The target was small ribosomal subunit protein uS9 from Pirellulaceae, possibly a single domain of it. The site was a mostly helical surface with adjoining loops, where hydrophobic side chains lay among acidic and polar ones.

Target sequence: MVAVKKDKINGDALGTGRRKSSVARVRVRAGSGKIVVNSKPMGEYFVNAQDQASIKQTLDAVGLNEQVDVLVRVSGGGMTGQSGAVRMGLARALVSYDESLHEPLRDGSYLTRDSRMKERKKPGLRGARRGVQFSKR

Starting binder, a 118-residue nanobody (VHH): QVQLVESGGGLVQAGGSLRLSCAASGSTSRIFKMGWYRQAPGKERELVAAILIKSGNTYYADSVKGRFTISRDNAKNTVYLQMNSLKPEDTAVYYCAALARGRRDAYWGQGTQVTVSS

Predicted structure:
Amino acid sequence: MVAVKKDKINGDALGTGRRKSSVARVRVRAGSGKIVVNSKPMGEYFVNAQDQASIKQTLDAVGLNEQVDVLVRVSGGGMTGQSGAVRMGLARALVSYDESLHEPLRDGSYLTRDSRMKERKKPGLRGARRGVQFSKR
Amino acid sequence: QVQLVESGGGLVQAGGSLRLSCAASGSTSRIFKMGWYRQAPGKERELVAAILIKSGNTYYADSVKGRFTISRDNAKNTVYLQMNSLKPEDTAVYYCAALARGRRDAYWGQGTQVTVSS
Repeated sequence: MVAVKKDKINGDALGTGRRKSSVARVRVRAGSGKIVVNSKPMGEYFVNAQDQASIKQTLDAVGLNEQVDVLVRVSGGGMTGQSGAVRMGLARALVSYDESLHEPLRDGSYLTRDSRMKERKKPGLRGARRGVQFSKR
Repeated sequence: QVQLVESGGGLVQAGGSLRLSCAASGSTSRIFKMGWYRQAPGKERELVAAILIKSGNTYYADSVKGRFTISRDNAKNTVYLQMNSLKPEDTAVYYCAALARGRRDAYWGQGTQVTVSS
């Protein structure tokens, strides 16, 4: 069950995510697609492409790229732990933003802390965004 | 498999109105979001308006806020775009798009031309 949280002053949708020792507090509001992490653009804060993609994929799953702004405060752990915490916090904030997003996000496994899915994708662990249908290249 | 069919485009004078329709058919039960994009000659495709099917929550591009209204019928298989106070810069091909649970790629319609004369 994902609790719905909104900021009482601004109405921002809120979500908290954790990964190992990392904690991310995520705010989502209507906007133009800005993603800011600890006061820096997401691409400047997370320099690893996999970390960036993980966060962007969460927005892609519900089609809200460029329709919302995302503000993140994240601390603790290393960068991979932090990006995982952000991914979870973002998914939870998106459910707070609009509860009808719960099913698409659950179906995509964005609302569970389930690293077993990533560990079980040994062969063909390559995204299918380049037209490869079965992740086998 | 989802098919989207747009209708309602045409030629209209500036200041006029048009109502676009997008009918979805096929395996539509998993659609959770529908919207309208447009592409003018020489420009990139841009989002115009979208609606989340279950909540009814809507989004509008700044360029159309207050003039365009997206809505859906009770069957939730058809969405509409009411376009009021049309301007020549609204001239474009308008495409319907849908997102379904369990798919990454959107479904797209074939597009309907809207031309606004000055």

All structures and binding outcomes here were computed, and none was measured. Numbering runs sequentially along each chain and follows no antibody scheme. Each change was made to the parent sequence, meaning the best design up to that point.

## Trial 1: Arg101 to serine

Serine in place of Arg101, in CDR3, gave a poorer predicted binder. Both residues rested against the target's Glu103 and Pro104, but serine lost the salt bridge to its Asp107. That loss apparently outweighed both the relief from the like charge of target Arg106 and a new bridge from binder Arg30 to Glu103.

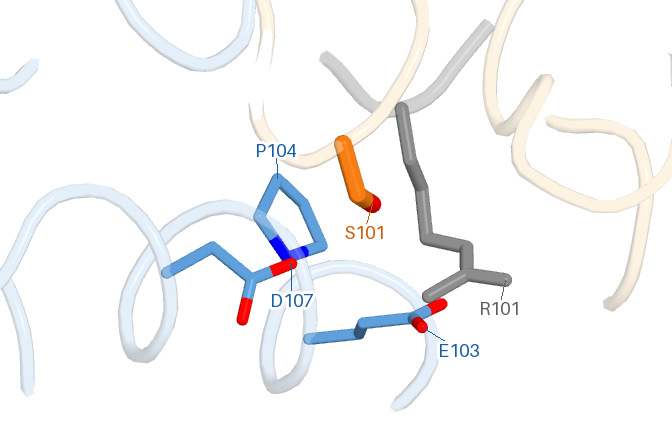
Serine (orange) in place of Arg101 (gray), with target Glu103, Pro104 and Asp107 (blue). Each close-up shows one of several predicted models, with close polar atoms joined by dashes; the text follows the consensus of the predictions, so the two can differ.

## Trial 2: Tyr59 to phenylalanine

With phenylalanine in place of Tyr59, in CDR2, predicted affinity increased. Tyrosine had leaned only on target Gln67, whereas phenylalanine also reached Leu64 and Tyr97. Removing the hydroxyl probably let the ring settle among these nonpolar neighbours without burying a polar group. The change was carried forward.

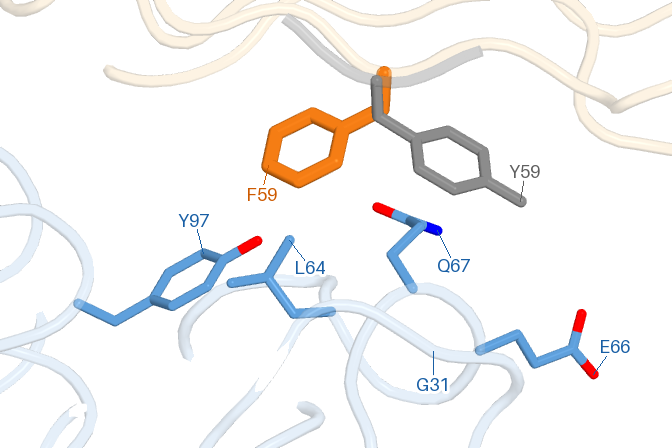
Phenylalanine in place of Tyr59, near target Leu64, Glu66, Gln67 and Tyr97.

## Trial 3: Asp105 to phenylalanine

Phenylalanine in place of Asp105, in CDR3, left predicted affinity about the same and was not kept. Neither side chain made a lasting contact with the target, so the added hydrophobic surface seemingly had no partner.

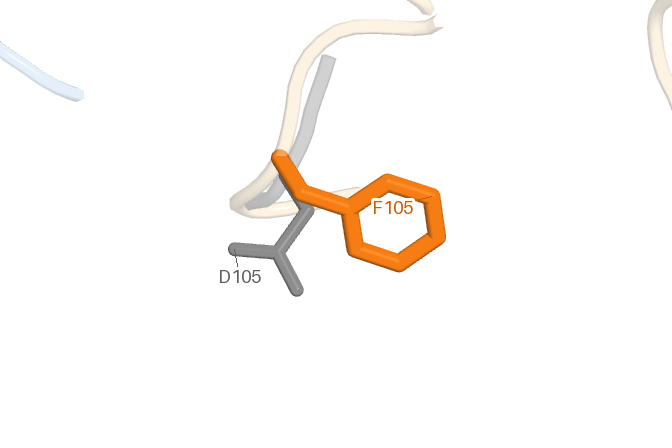
Phenylalanine in place of Asp105, with no target residue near enough to draw.

## Trial 4: Leu99 to tryptophan

With tryptophan in place of Leu99, in CDR3, the modelled interface deteriorated, and leucine stayed. Leucine had only grazed target Val62 and Gly63, while the indole lay against Gly63 alone. The larger ring may have been awkward to accommodate in this parent sequence, though the contacts gave no clear reason.

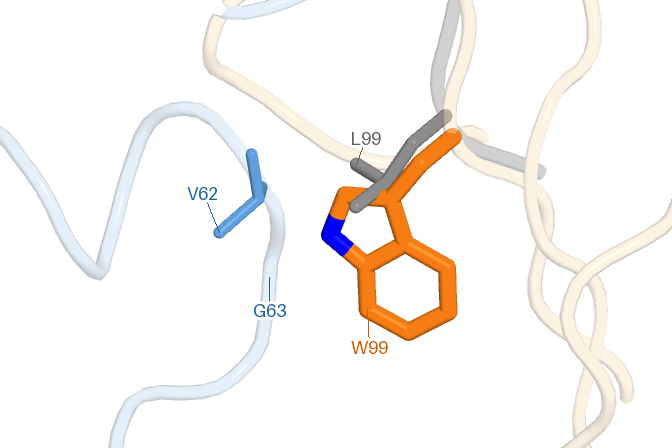
Tryptophan in place of Leu99, beside target Val62 and Gly63.

## Trial 5: Arg104 to histidine

Histidine in place of Arg104, in CDR3, made no appreciable difference to predicted affinity and was set aside. Arginine's glancing contact with target Gln57 disappeared, and the binder moved so that its Lys54 met target Ser100. The arginine had probably contributed little.

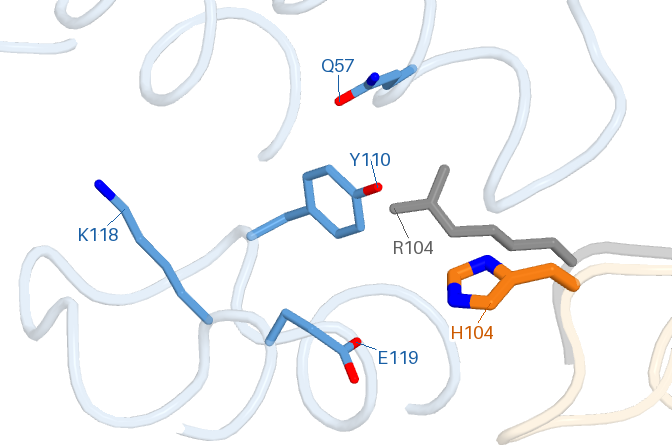
Histidine in place of Arg104, with target Gln57, Tyr110, Lys118 and Glu119.

## Trial 6: Phe59 to asparagine

Asparagine in place of Phe59 decreased predicted affinity. The binder shifted, and the small amide kept contact with target Gln67 but lost Leu64 and Tyr97. Like tyrosine, it missed the residues that phenylalanine reached, suggesting that this nonpolar contact was what mattered. Phenylalanine remained.

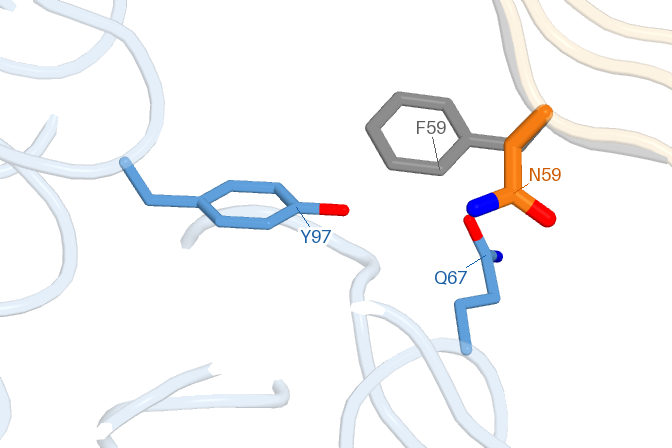
Asparagine in place of Phe59, near target Gln67 and Tyr97, with the old binder superimposed on the new pose.

## Trial 7: Arg101 to tyrosine

The variant with tyrosine in place of Arg101 was a poorer predicted binder and was dropped. In this parent sequence, arginine formed salt bridges with target Glu103 and Asp107. Tyrosine lay against both and against Pro104, and the backbone of binder Gly102 gained a hydrogen bond to Asp107. With a small and a large neutral residue both falling short, positive charge was the likely requirement.

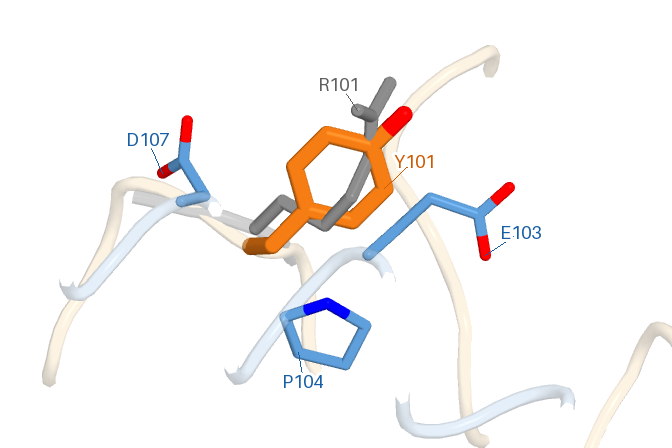
Tyrosine in place of Arg101, beside target Glu103, Pro104 and Asp107.

## Trial 8: Lys33 to asparagine

With asparagine in place of Lys33, in CDR1, the modelled interface improved. Lysine had hydrogen-bonded to target Gln67 and the backbone of Gly63. Asparagine gave up Gln67 and bonded to the backbone of both Val62 and Gly63.

As the binder repositioned, its Leu99 settled against target Val62 and its Lys54 against Ser100. A short amide can donate and accept hydrogen bonds with little flexibility to lose, and it may have allowed a snugger fit here. This variant became the parent sequence.

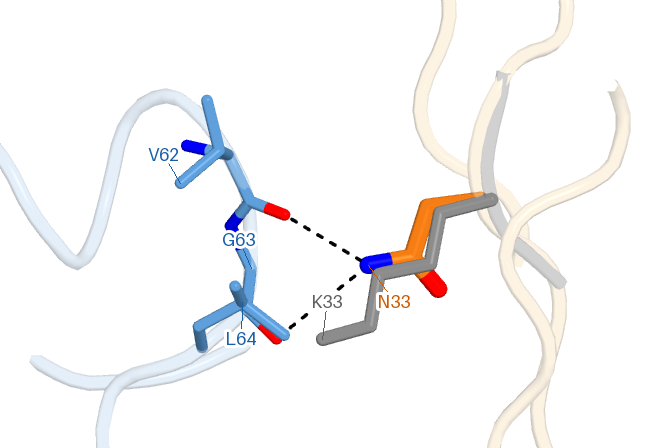
Asparagine in place of Lys33, near target Val62, Gly63 and Leu64, with the old binder superimposed on the new pose.

## Trial 9: Arg104 to glycine

Glycine in place of Arg104 left predicted affinity essentially unchanged and was not adopted. Arginine had just brushed target Lys121, and glycine made no persistent contact. In the altered pose, binder framework residues Glu44 and Arg45 met target Ala128, and Arg45 also met Phe134, without net benefit.

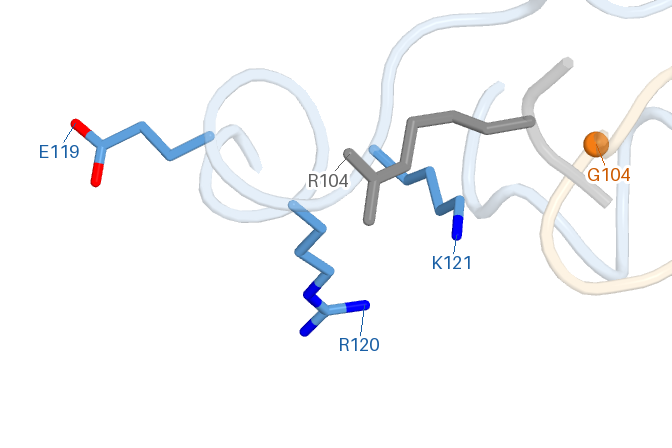
Glycine in place of Arg104, with target Glu119, Arg120 and Lys121.

## Trial 10: Ser55 to threonine

Threonine in place of Ser55, in CDR2, gave a comparable predicted binder, so serine stayed. Either hydroxyl hydrogen-bonded to target Asp98, despite a shift in pose. Threonine, with its extra methyl group, also pressed against that aspartate, apparently adding little.

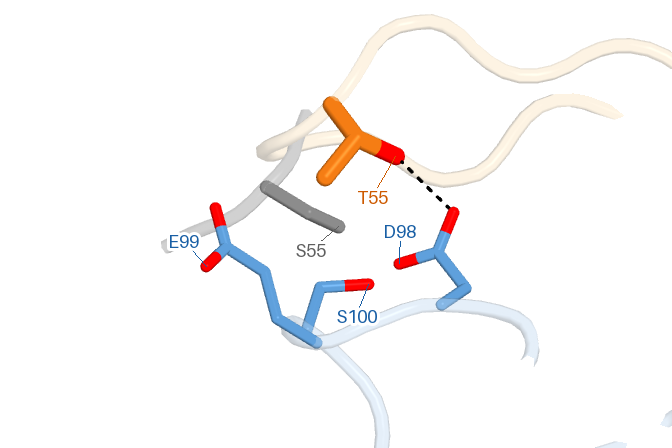
Threonine in place of Ser55, near target Asp98, Glu99 and Ser100.

## Trial 11: Asp105 to histidine

With histidine in place of Asp105, predicted affinity held roughly steady, and the parent sequence stood. The pose moved, but histidine, like aspartate and phenylalanine, found no stable partner. The position seemed to lie outside the working interface.

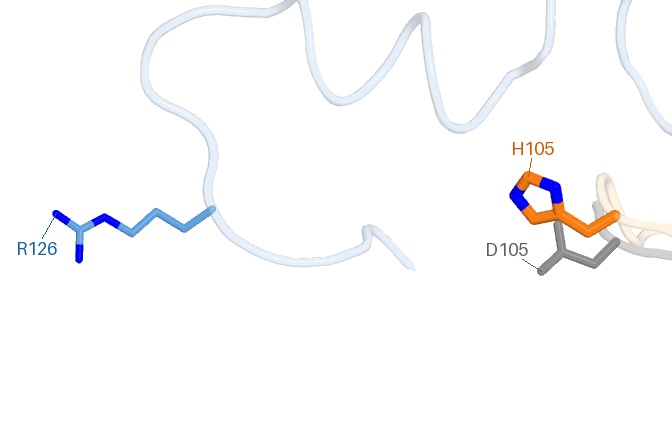
Histidine in place of Asp105, with target Arg126.

## Trial 12: Leu99 to aspartate

Aspartate in place of Leu99 produced a poorer predicted binder and was discarded. Leucine had rested on target Val62, whereas aspartate only skimmed Val62 and Gly63 as the binder moved. A carboxylate is costly to strip of water, and this uncharged stretch probably offered little in return.

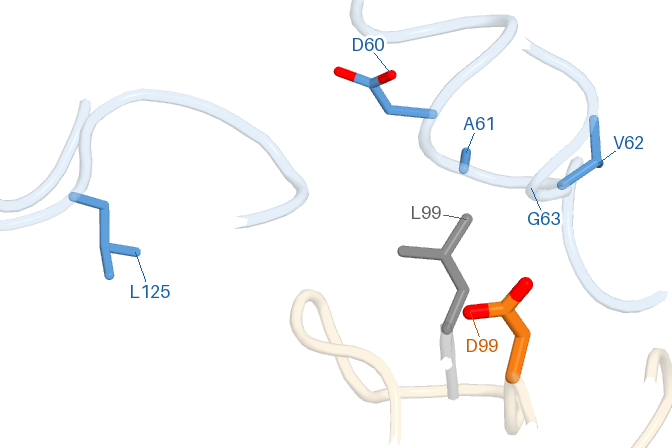
Aspartate in place of Leu99, near target Asp60, Ala61, Val62 and Gly63.

## Trial 13: Phe32 to serine

With serine in place of Phe32, in CDR1, predicted affinity decreased sharply. The ring had spanned target Val62 and Pro104, linking separate helical parts of the site. The variant could not be placed reliably on the target, so its contacts were unknown, but loss of a hydrophobic anchor was a plausible cause. Phenylalanine was retained.

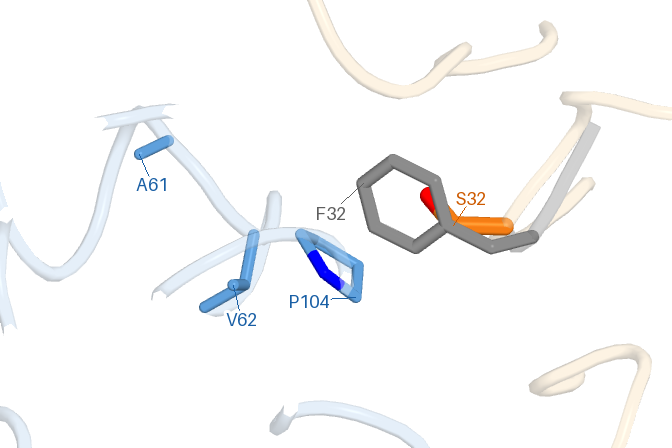
Serine in place of Phe32, near target Ala61, Val62 and Pro104, with the variant superimposed on the earlier design's pose.

## Trial 14: Arg30 to alanine

Alanine in place of Arg30, in CDR1, yielded a similar predicted binder and was not carried forward. The salt bridge to target Asp107 vanished, as did the one from binder Lys54 to target Glu103. These pairs seemed less valuable than those of Arg101, perhaps because water competed for them more effectively.

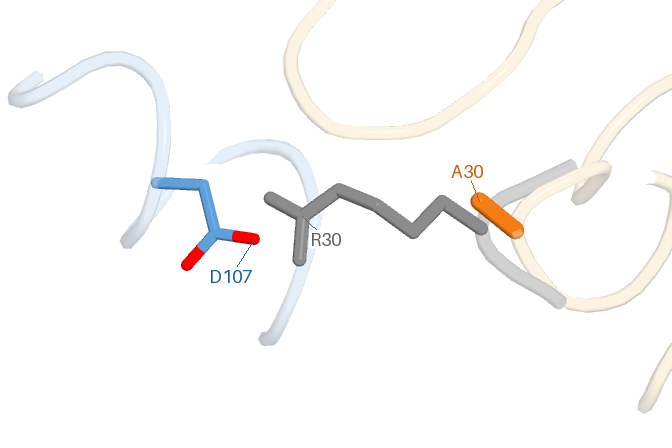
Alanine in place of Arg30, with target Asp107.

## Trial 15: Leu52 to tyrosine

With tyrosine in place of Leu52, in CDR2, the modelled interface deteriorated greatly, so leucine stayed. Leucine had sat against target Asp98 and Leu101. Tyrosine kept Leu101, reached Leu64 and hydrogen-bonded to the Val62 backbone. However, the pose changed, and Val62 lost its hydrogen bond with binder Asn33 and its contact with binder Leu99. The longer side chain probably made its own contacts at its neighbours' expense.

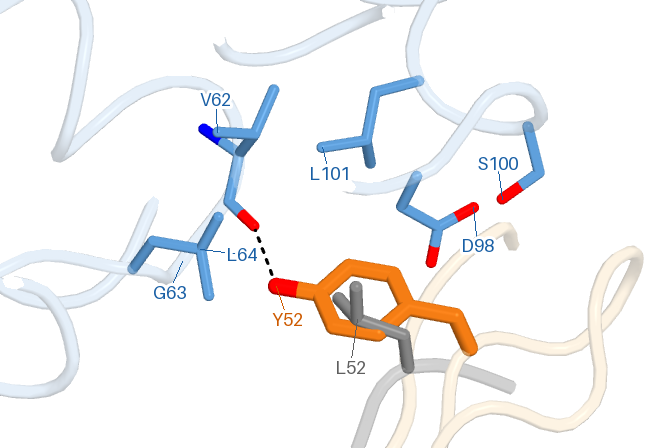
Tyrosine in place of Leu52, among target Val62, Leu64, Asp98 and Leu101.

## Trial 16: Leu99 to tryptophan

Tryptophan in place of Leu99, now in a parent sequence carrying Asn33, increased predicted affinity and was kept. Where leucine had contacted target Val62, tryptophan covered Val62 and Gly63 and hydrogen-bonded to the Asp60 backbone. The adjusted pose also added framework hydrogen bonds, from binder Tyr37 to target Gln67 and from the backbone of binder Leu47 to target Glu66.

The same change had given a poorer predicted binder in trial 4, and the two parent sequences differed only at position 33. Asparagine there probably seated the binder so that the indole could fit.

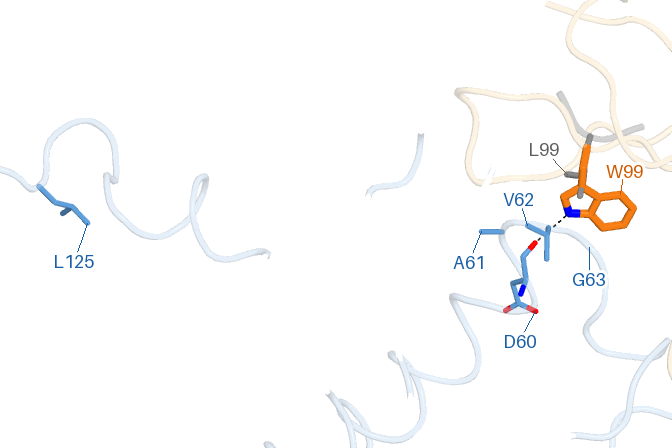
Tryptophan in place of Leu99, near target Asp60, Ala61, Val62 and Gly63.

## Trial 17: Phe32 to leucine

Leucine in place of Phe32 made a much poorer predicted binder and was rejected. It still touched target Val62 and Pro104, but missed Leu101, which the ring reached in this parent sequence. Elsewhere, binder Trp99 lost its hold on target Asp60 and Val62, and binder Arg30 its bridge to Asp107. Hydrophobicity alone appeared insufficient without the ring's size and flat shape.

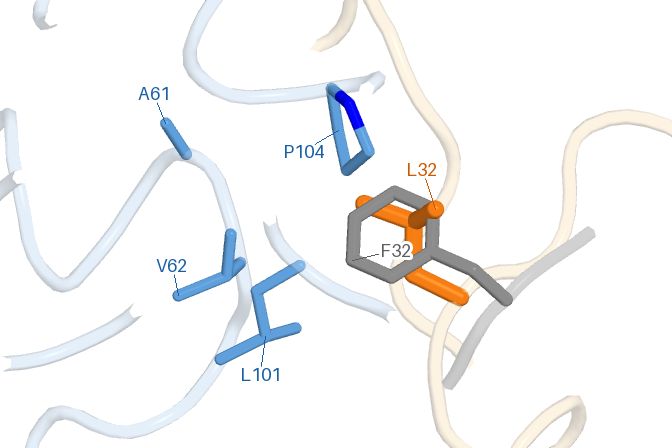
Leucine in place of Phe32, among target Ala61, Val62, Leu101 and Pro104.

## Trial 18: Leu52 to alanine

With alanine in place of Leu52, predicted affinity decreased steeply, and the parent sequence was retained. The methyl group lost target Leu101 and scarcely reached Asp98. The binder shifted, breaking the links from its Asn33, Tyr37 and Lys54 to target Gly63, Gln67 and Glu103, respectively. Together with the tyrosine result, this suggested a space closely matched to leucine.

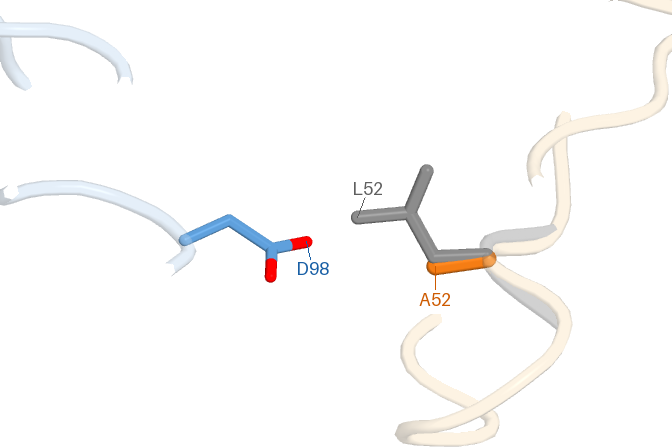
Alanine in place of Leu52, near target Asp98, with the old binder superimposed on the new pose.

The best design came from trial 16 and combined asparagine in place of Lys33, phenylalanine in place of Tyr59 and tryptophan in place of Leu99. It was a far better predicted binder than the starting nanobody, and its interface was modelled with confidence.

Final sequence: QVQLVESGGGLVQAGGSLRLSCAASGSTSRIFNMGWYRQAPGKERELVAAILIKSGNTFYADSVKGRFTISRDNAKNTVYLQMNSLKPEDTAVYYCAAWARGRRDAYWGQGTQVTVSS

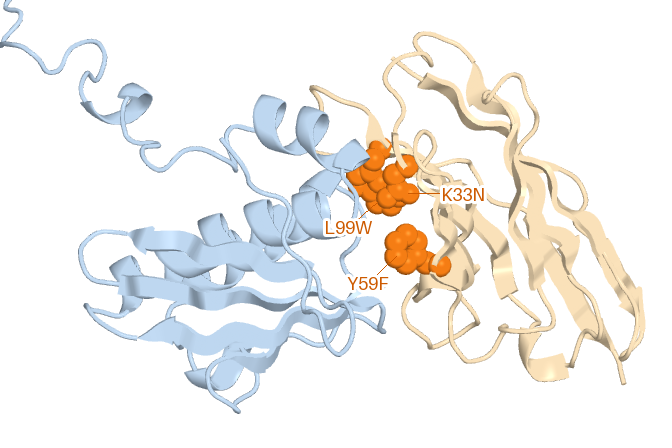
The final complex, with the target pale blue, the binder pale orange and the side chains that differ from the start as orange spheres.

Against this target, the predictions favored a closely fitted hydrophobic core: binder Phe32 across target Val62, Leu101 and Pro104, binder Leu52 against Asp98 and Leu101, and binder Phe59 against Leu64, Gln67 and Tyr97. They also favored a short amide at binder position 33 to bond with the target backbone, tryptophan at 99 once that asparagine was present, and arginine at 101 facing target Glu103 and Asp107.

Binder positions 30, 55, 104 and 105 tolerated the changes tried, without gain. The predictions argued against a neutral residue at 101, a polar group at 59 or aspartate at 99, and most strongly against removing the ring at 32 or making the side chain at 52 much larger or smaller.